The nanobody in this study covers a patch of helices and loops on a DUF1858 domain-containing protein from Desulfobacter. The surface offers hydrophobic leucine and phenylalanine side chains and several cysteines, alongside polar and charged residues. All structures and outcomes here are computed rather than measured, so the effects on binding may be mistaken.

Target: MTDKSENSSSTGAIEPGMTVLDIVSTYSATQEVFKRWDDKAGECICCNALFEPLETVSEKYNLDLSALVQELKKAADNCRNRINP

Starting nanobody: EVQLQASGGGLVQAGGSLRLSCAASGRTDSLFAMAWFRQAPGKEREFVTAIMWSDGRRSYTDSVKGRFTISRDNAKNTVYLEMNSLKPEDTAVYYCATFLDGKDPNGYPRLLILYWGQGTQVTVSS

Backbone model:
Amino acid sequence: MTDKSENSSSTGAIEPGMTVLDIVSTYSATQEVFKRWDDKAGECICCNALFEPLETVSEKYNLDLSALVQELKKAADNCRNRINP
Amino acid sequence: EVQLQASGGGLVQAGGSLRLSCAASGRTDSLFAMAWFRQAPGKEREFVTAIMWSDGRRSYTDSVKGRFTISRDNAKNTVYLEMNSLKPEDTAVYYCATFLDGKDPNGYPRLLILYWGQGTQVTVSS
Repeated sequence: MTDKSENSSSTGAIEPGMTVLDIVSTYSATQEVFKRWDDKAGECICCNALFEPLETVSEKYNLDLSALVQELKKAADNCRNRINP
Repeated sequence: EVQLQASGGGLVQAGGSLRLSCAASGRTDSLFAMAWFRQAPGKEREFVTAIMWSDGRRSYTDSVKGRFTISRDNAKNTVYLEMNSLKPEDTAVYYCATFLDGKDPNGYPRLLILYWGQGTQVTVSS
């Protein structure tokens, strides 16, 4: 009996409860996503909300949380498809 | 390029105290924030605390508030983690991490570069 995971096809590694710090420390490519969203926020998200969960970030800056999570997941997938150091 | 040296781990009884330190060396002129993370066996690494280098603003995960204190010494490029009232649940490898500010040509923050130190073991026995 093998315990091969059936959930390996999904990249559920980005959750709304994760802080900006957790996300960028795990997936370096996600920093570029936050930089693109800085225009919508009006300030540097990583600089001013580093310790905040995504839910709080979306409330603070009036951002579309699901769109942000989607972009972060996409960036994390690109990072995961490469050999991690 | 930044090197981080963490120290101060050890074995302590529940209710006891430890002080960890993390010294940064190398390219320290762009320090933005320094943080402590921890990882217990079989668990994912979790955020513990951080301090902003410029203004000293601190953040703590809920489980350590009131028990742990982060502080910094800008002259030595060092942060300290004073851990009091330790619980068996605090047992983990503690990692020091730093974020550097990779400014663009206009001086705006563009990229936080993350560096990790080696871990130091903290074991809290009941």

Residues are numbered sequentially along each chain, not by an antibody scheme. Every substitution is in the binder, and each step is compared with the current lead, initially the starting nanobody.

## Aspartate in CDR2

What do A50D and L111F do together? The binder's A50 packs against the target's F51, and L111, in CDR3, against the target's Q31.

The modelled interface deteriorates, and no reliable pose emerges. Burying a charged aspartate beside an aromatic ring could be costly, though the pair cannot be separated here.

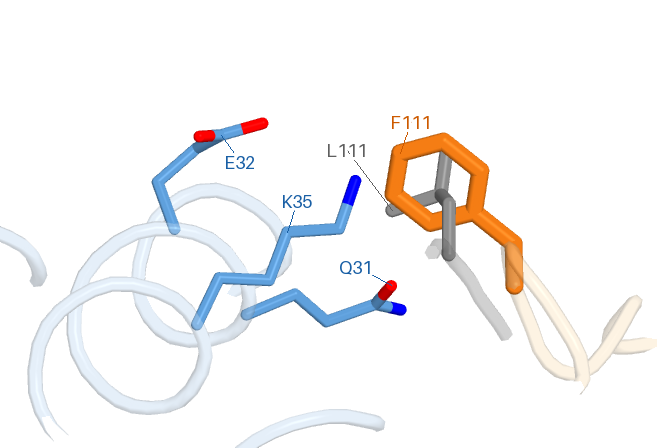
L111F near the target's Q31, E32 and K35, with the old side chain gray, the new one orange and target residues blue. Each close-up shows one of several predicted models, with close polar atoms joined by dashes; the description keeps to bonds found in a majority of the models.

## Serine and glycine

How does the binder respond to A33S and S59G? A33, in CDR1, grazes the target's L50, while S59, in CDR2, rests on the target's F51.

The variant is a far poorer predicted binder, with no dependable placement. A hydroxyl near leucine may be unwelcome, and glycine removes a packing side chain, but neither is tested alone.

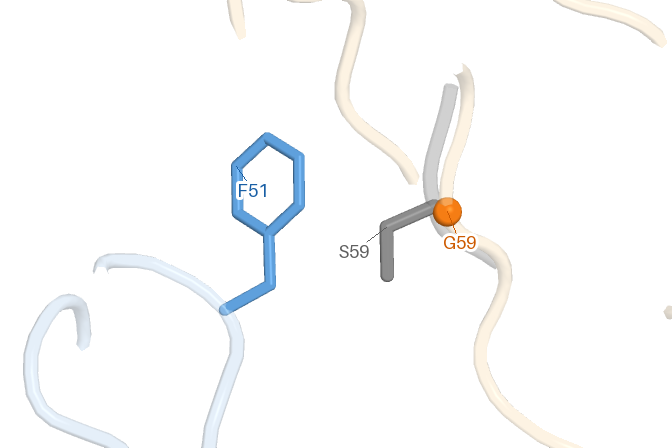
S59G beside the target's F51, with the variant laid onto the earlier design's pose.

## Proline at position 50

What about A50P alone, replacing the alanine that meets the target's F51?

This is expected to reduce affinity, and the pose becomes uncertain. Proline is nonpolar, but it restricts the backbone and lacks an amide hydrogen, so it may distort the strand that faces F51.

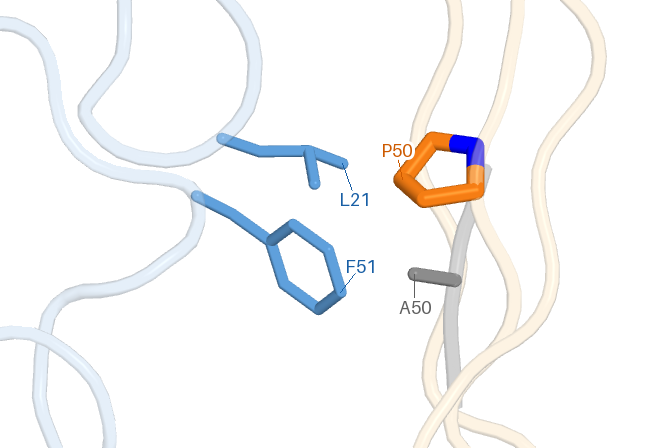
A50P with the target's L21 and F51.

## Aromatic rings across the CDRs

What follows from F32W, M52Y, P109A and L111F? The binder's F32 and P109 both lie against the target's C47, while M52 meets the target's F51 and L111 its Q31.

The modelled interface deteriorates, leaving no convincing pose. Three larger side chains could crowd the site, and losing proline could loosen CDR3.

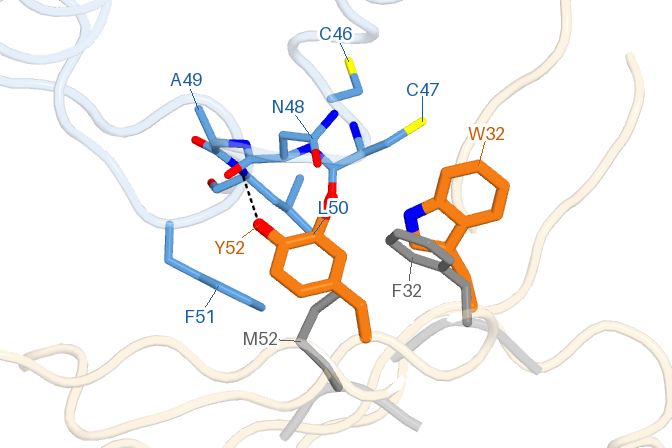
M52Y and F32W near the target's C46, C47, L50 and F51.

## Branched side chains

How do M52I, F99V, P109I and L111T fare? The first two replace residues packed on the target's F51 and on its L21 and V24, respectively. The others replace contacts with the target's C47 and Q31.

The result is a poorer predicted binder whose position is unresolved. All four new side chains branch close to the backbone, which may fit badly, and valine has less reach than phenylalanine.

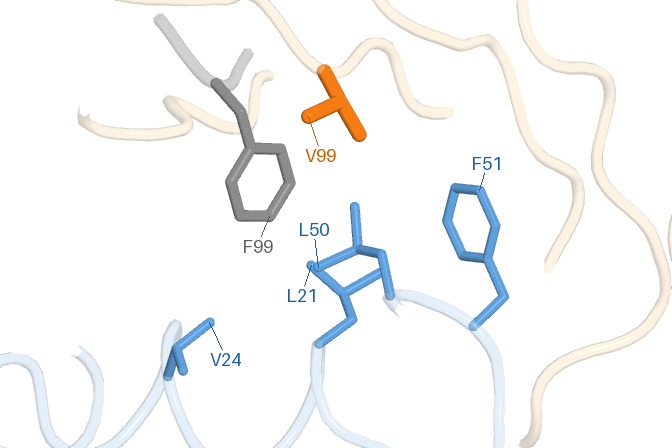
F99V among the target's L21, V24, L50 and F51.

## Positive charges in CDR3

What happens with P109R and R110K? The binder's P109 packs on the target's C47, and R110 sits near a like charge, the target's K35.

Predicted affinity is about the same. R109 forms a salt bridge with the target's D39, and K110 takes over packing on C47. An exposed bridge competes with water, which may explain the lack of gain. The lead is unchanged.

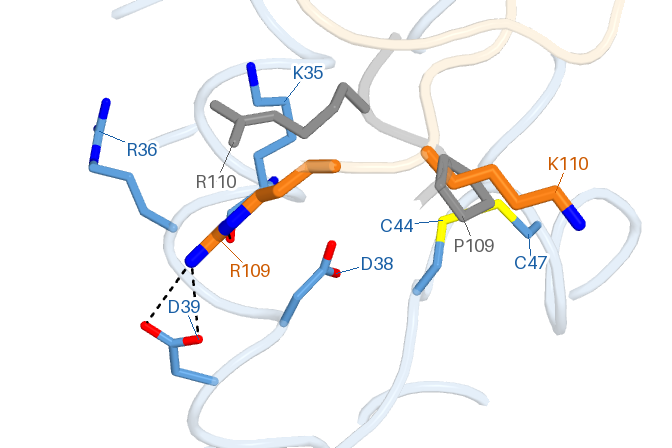
R110K and P109R near the target's K35, D38, D39 and C47.

## Leucine, phenylalanine and two glycines

What is the effect of F32L, S59G, R110G and L111F? In order, the old residues lie against the target's C47, against F51, near K35 and against Q31.

The modelled interface holds roughly level, and the lead stays. L32 keeps the contact with C47, and F111 packs on Q31, joined by the binder's L112. G59 only brushes F51, and G110 sheds the charge near K35. Since S59G and L111F are tolerated here, suspicion for the first two steps shifts toward A33S and A50D, though context may matter.

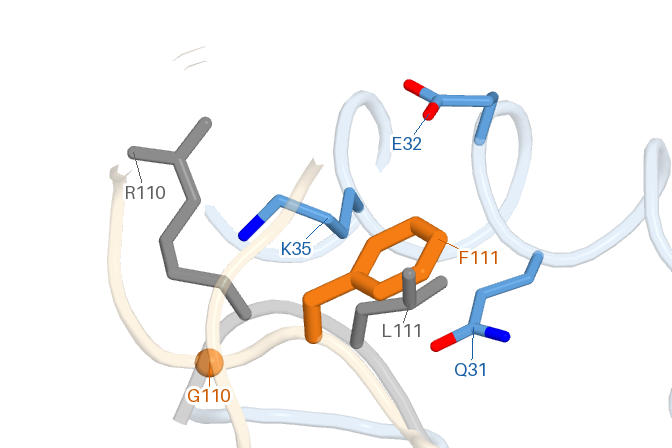
R110G and L111F near the target's Q31, E32 and K35.

## Histidine in CDR1

What does F32H alone do to a position that packs on the target's C47?

It is expected to enhance affinity and becomes the current lead. H32 still packs on C47 and adds a hydrogen bond to its backbone. A ring that can do both is the likely advantage.

CDR3 also rearranges. The binder's F99 and L111 gain packing on the target's L50, the backbone hydrogen bond to the target's Q31 passes from L112 to L111, and packing is lost between L111 and Q31 and between L114 and the target's S25.

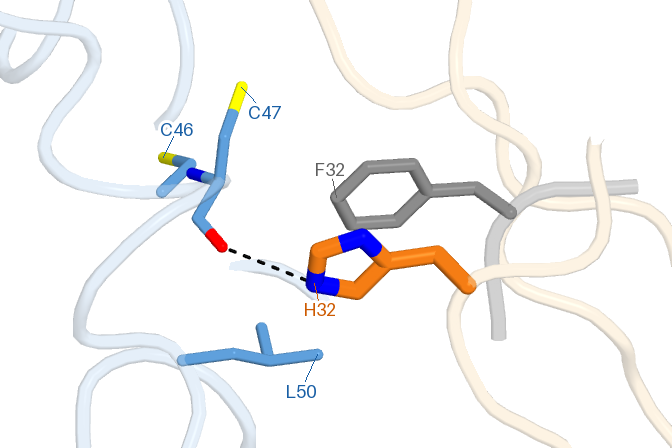
F32H beside the target's C46, C47 and L50.

## Tryptophan and asparagine

How do H32W and L111N compare? The binder's H32 packs and hydrogen-bonds at the target's C47. L111 bonds through its backbone to the target's Q31 and covers C46, C47 and L50.

The modelled interface deteriorates sharply, with no trustworthy pose. Tryptophan may be too bulky to reproduce histidine's geometry, and asparagine puts a polar amide against a nonpolar patch.

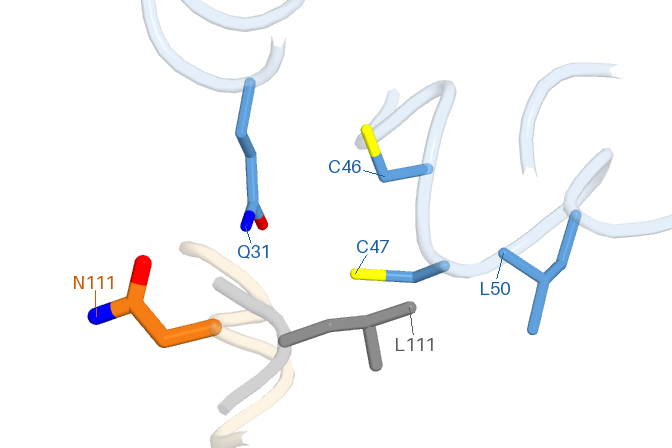
L111N near the target's Q31, C46, C47 and L50, with the variant laid onto the earlier design's pose.

## Tryptophan at position 104

What comes of D104W, replacing a CDR3 aspartate that forms a salt bridge with the target's K35?

This makes a poorer predicted binder. W104 finds no lasting contact, and the pose shifts. The binder's L112 takes the Q31 bond and C46 packing from L111, R110 gains the target's C47, and F99 leaves its L50. Losing the charge pair probably removes an anchor for this loop arrangement.

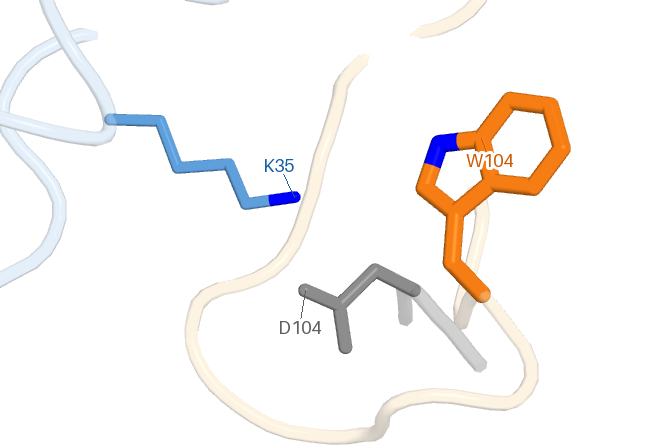
D104W and the target's K35.

## Glutamine and arginine in CDR3

Where do F99Q and Y108R take the design? The binder's F99 packs on the target's L21 and L50, while Y108 has no consistent target contact.

They are expected to reduce affinity greatly, and no clear pose remains. Glutamine is a poor substitute for a ring between two leucines, making it the likelier cause, although Y108 could help shape the loop.

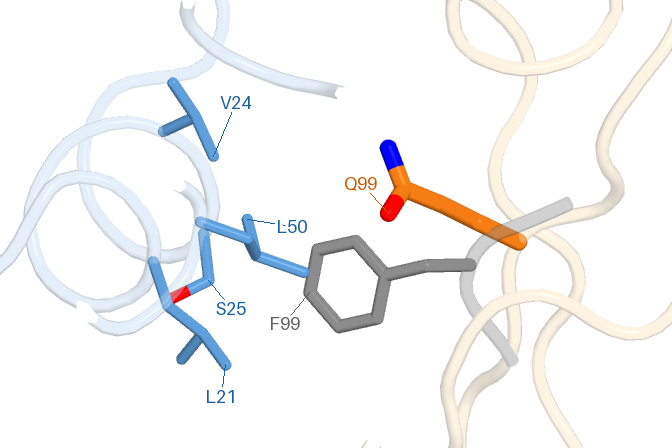
F99Q near the target's L21, V24, S25 and L50, with the variant laid onto the earlier design's pose.

## Changes across CDR2 and CDR3

What do M52L, D101A, K103R and L111G bring? M52 packs on the target's F51, and D101 and K103 make no regular contact. L111 bonds to the target's Q31 and covers its C46, C47 and L50.

The modelled interface improves, and all four are carried forward. L52 keeps F51, while A101 and R103 remain without steady partners. G111 only skims the target, but L112 takes over the Q31 backbone bond and packs on C46 and C47. F99 loses L50. Glycine may let its neighbour settle into place, though no single substitution can be credited.

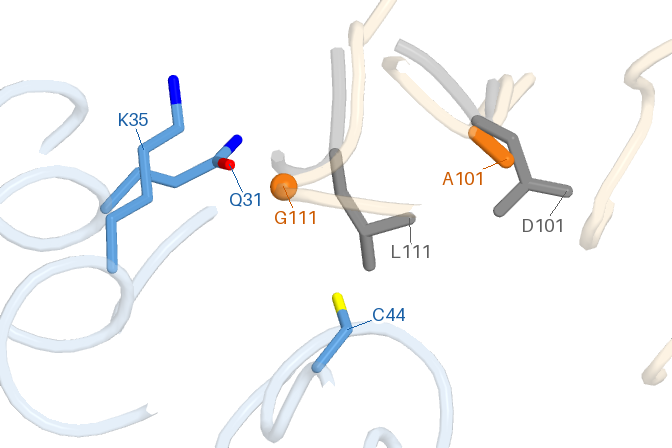
L111G and D101A with the target's Q31, K35 and C44, the old binder laid onto the new pose.

## Glutamine and proline in CDR2

What happens under A50Q and R57P? Both old residues pack on the target's F51, and R57 also forms a salt bridge with the target's E52.

Predicted affinity falls steeply, and the binder has no well-defined placement. Proline cannot make the bridge, and glutamine may crowd F51. Every variant replacing A50 has fared worse, suggesting that a small side chain suits this spot.

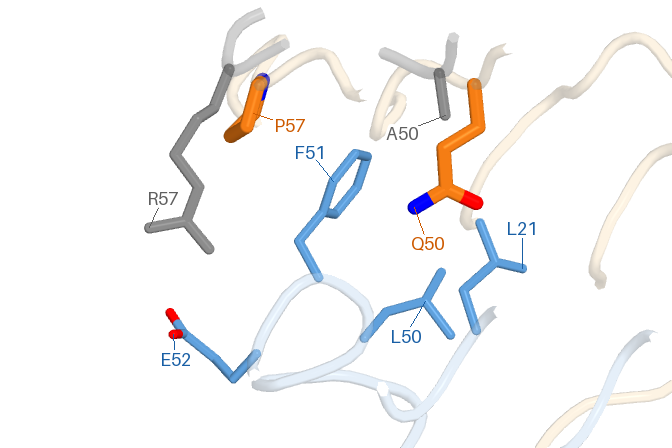
A50Q and R57P near the target's L21, L50, F51 and E52.

## Positions 102 and 106

What do G102I and N106Y change, given that neither CDR3 residue touches the target consistently?

The variant is a better predicted binder and takes over as the current lead. Neither new side chain makes a steady contact, so direct interactions do not explain the gain. Elsewhere, F99 regains the target's L50, P109 packs on its C47, and R110 stops packing on its K35. A subtly reshaped loop is one possibility.

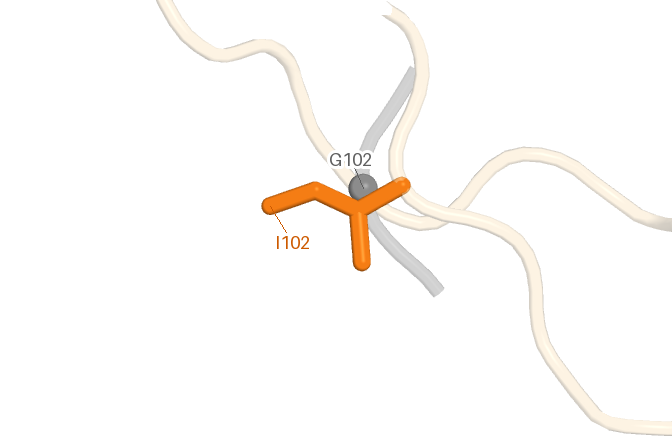
G102I, with no target residue close enough to be drawn.

## Isoleucine at position 110

Does R110I matter, when the arginine only brushes the target's K35, D38, C44 and C47?

Expected affinity is essentially unchanged, so the lead keeps arginine. Isoleucine makes the same glancing contacts, suggesting that this position is too loosely engaged for its charge to count for much.

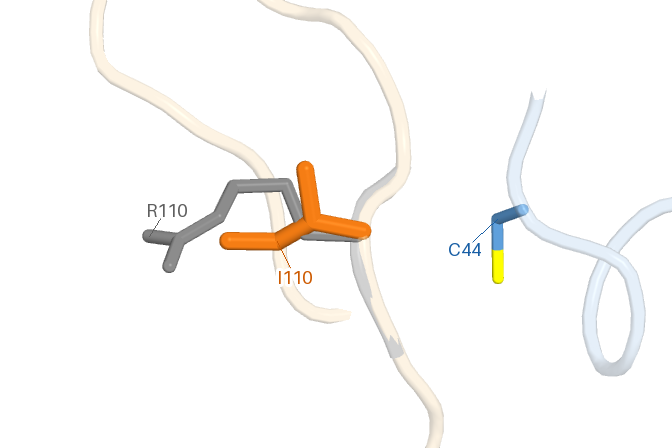
R110I near the target's C44.

## Two arginines

What if R58T accompanies R110I? R58, in CDR2, lightly touches the target's F51, and R110 skirts the target's K35, D38, C44 and C47.

Again the modelled interface is about as good as before, and neither substitution is kept. Both replacements retain the same faint contacts, as might be expected at the rim of an interface.

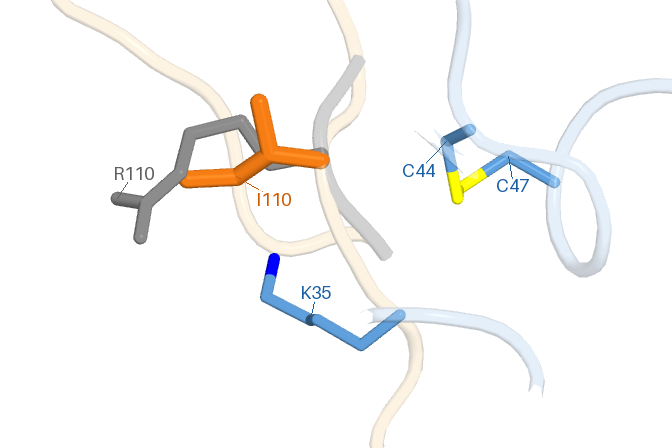
R110I with the target's K35, C44 and C47.

## Position 59 and the end of CDR3

How do S59R, G111L, L112N and L114F play out? S59 packs on the target's F51, and G111 grazes the area around its Q31. L112 bonds to Q31 and covers the target's C46, C47 and L50, while L114 rests on its S25.

The design is a much poorer predicted binder. R59 keeps F51, and F114 reaches both S25 and the target's L21, but the binder's F37 loses L21. L111 has no stable contact, and N112 merely brushes Q31. Losing the L112 interactions is a plausible main cause, though it is not isolated.

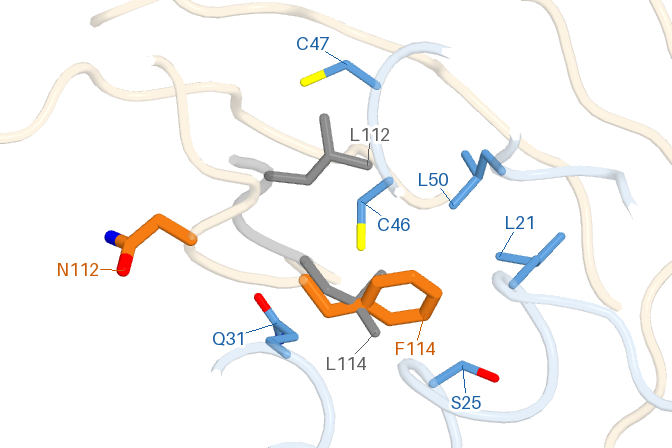
L112N and L114F near the target's L21, S25, Q31, C46, C47 and L50.

## What the predictions favor

The best design carries F32H, M52L, D101A, G102I, K103R, N106Y and L111G. It is a far better predicted binder than the start, with a confidently modelled interface.

Final nanobody: EVQLQASGGGLVQAGGSLRLSCAASGRTDSLHAMAWFRQAPGKEREFVTAILWSDGRRSYTDSVKGRFTISRDNAKNTVYLEMNSLKPEDTAVYYCATFLAIRDPYGYPRGLILYWGQGTQVTVSS

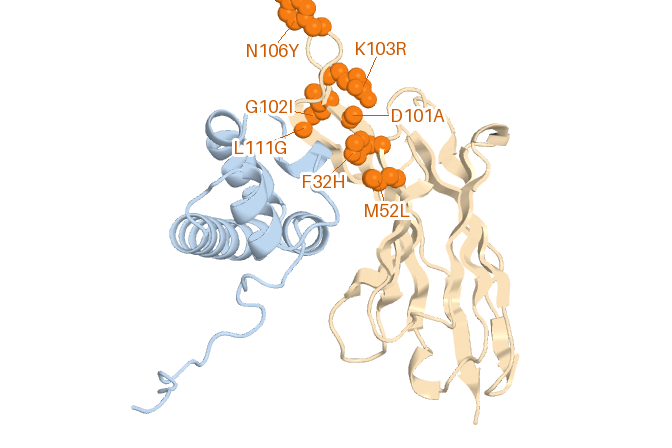
The final complex, with the target pale blue, the binder pale orange and side chains that differ from the start as orange spheres.

The predictions favor hydrophobic packing supported by a few well-placed polar bonds. At the target's C47, they favor histidine at binder position 32, which both packs and bonds to the backbone, with P109 alongside. The target's C46, C47 and L50 suit a CDR3 leucine whose backbone can bond to Q31, here L112 next to a glycine.

The target's L21 is covered by aromatic rings from the binder's framework F37 and F47 and from F99, which also reaches L50. The binder's F37 and L114 meet the target's S25. Around the target's F51, the predictions favor a small A50, a nonpolar L52, S59, and R57, which also pairs with the target's E52.

Binder positions 58 and 110 appear tolerant. The models argue against proline or larger polar residues at 50, tryptophan at 32 or 104, and small or polar replacements for F99, and against asparagine in place of the leucine covering the cysteines. Apart from A50P and D104W, these warnings come from combined substitutions and are less certain.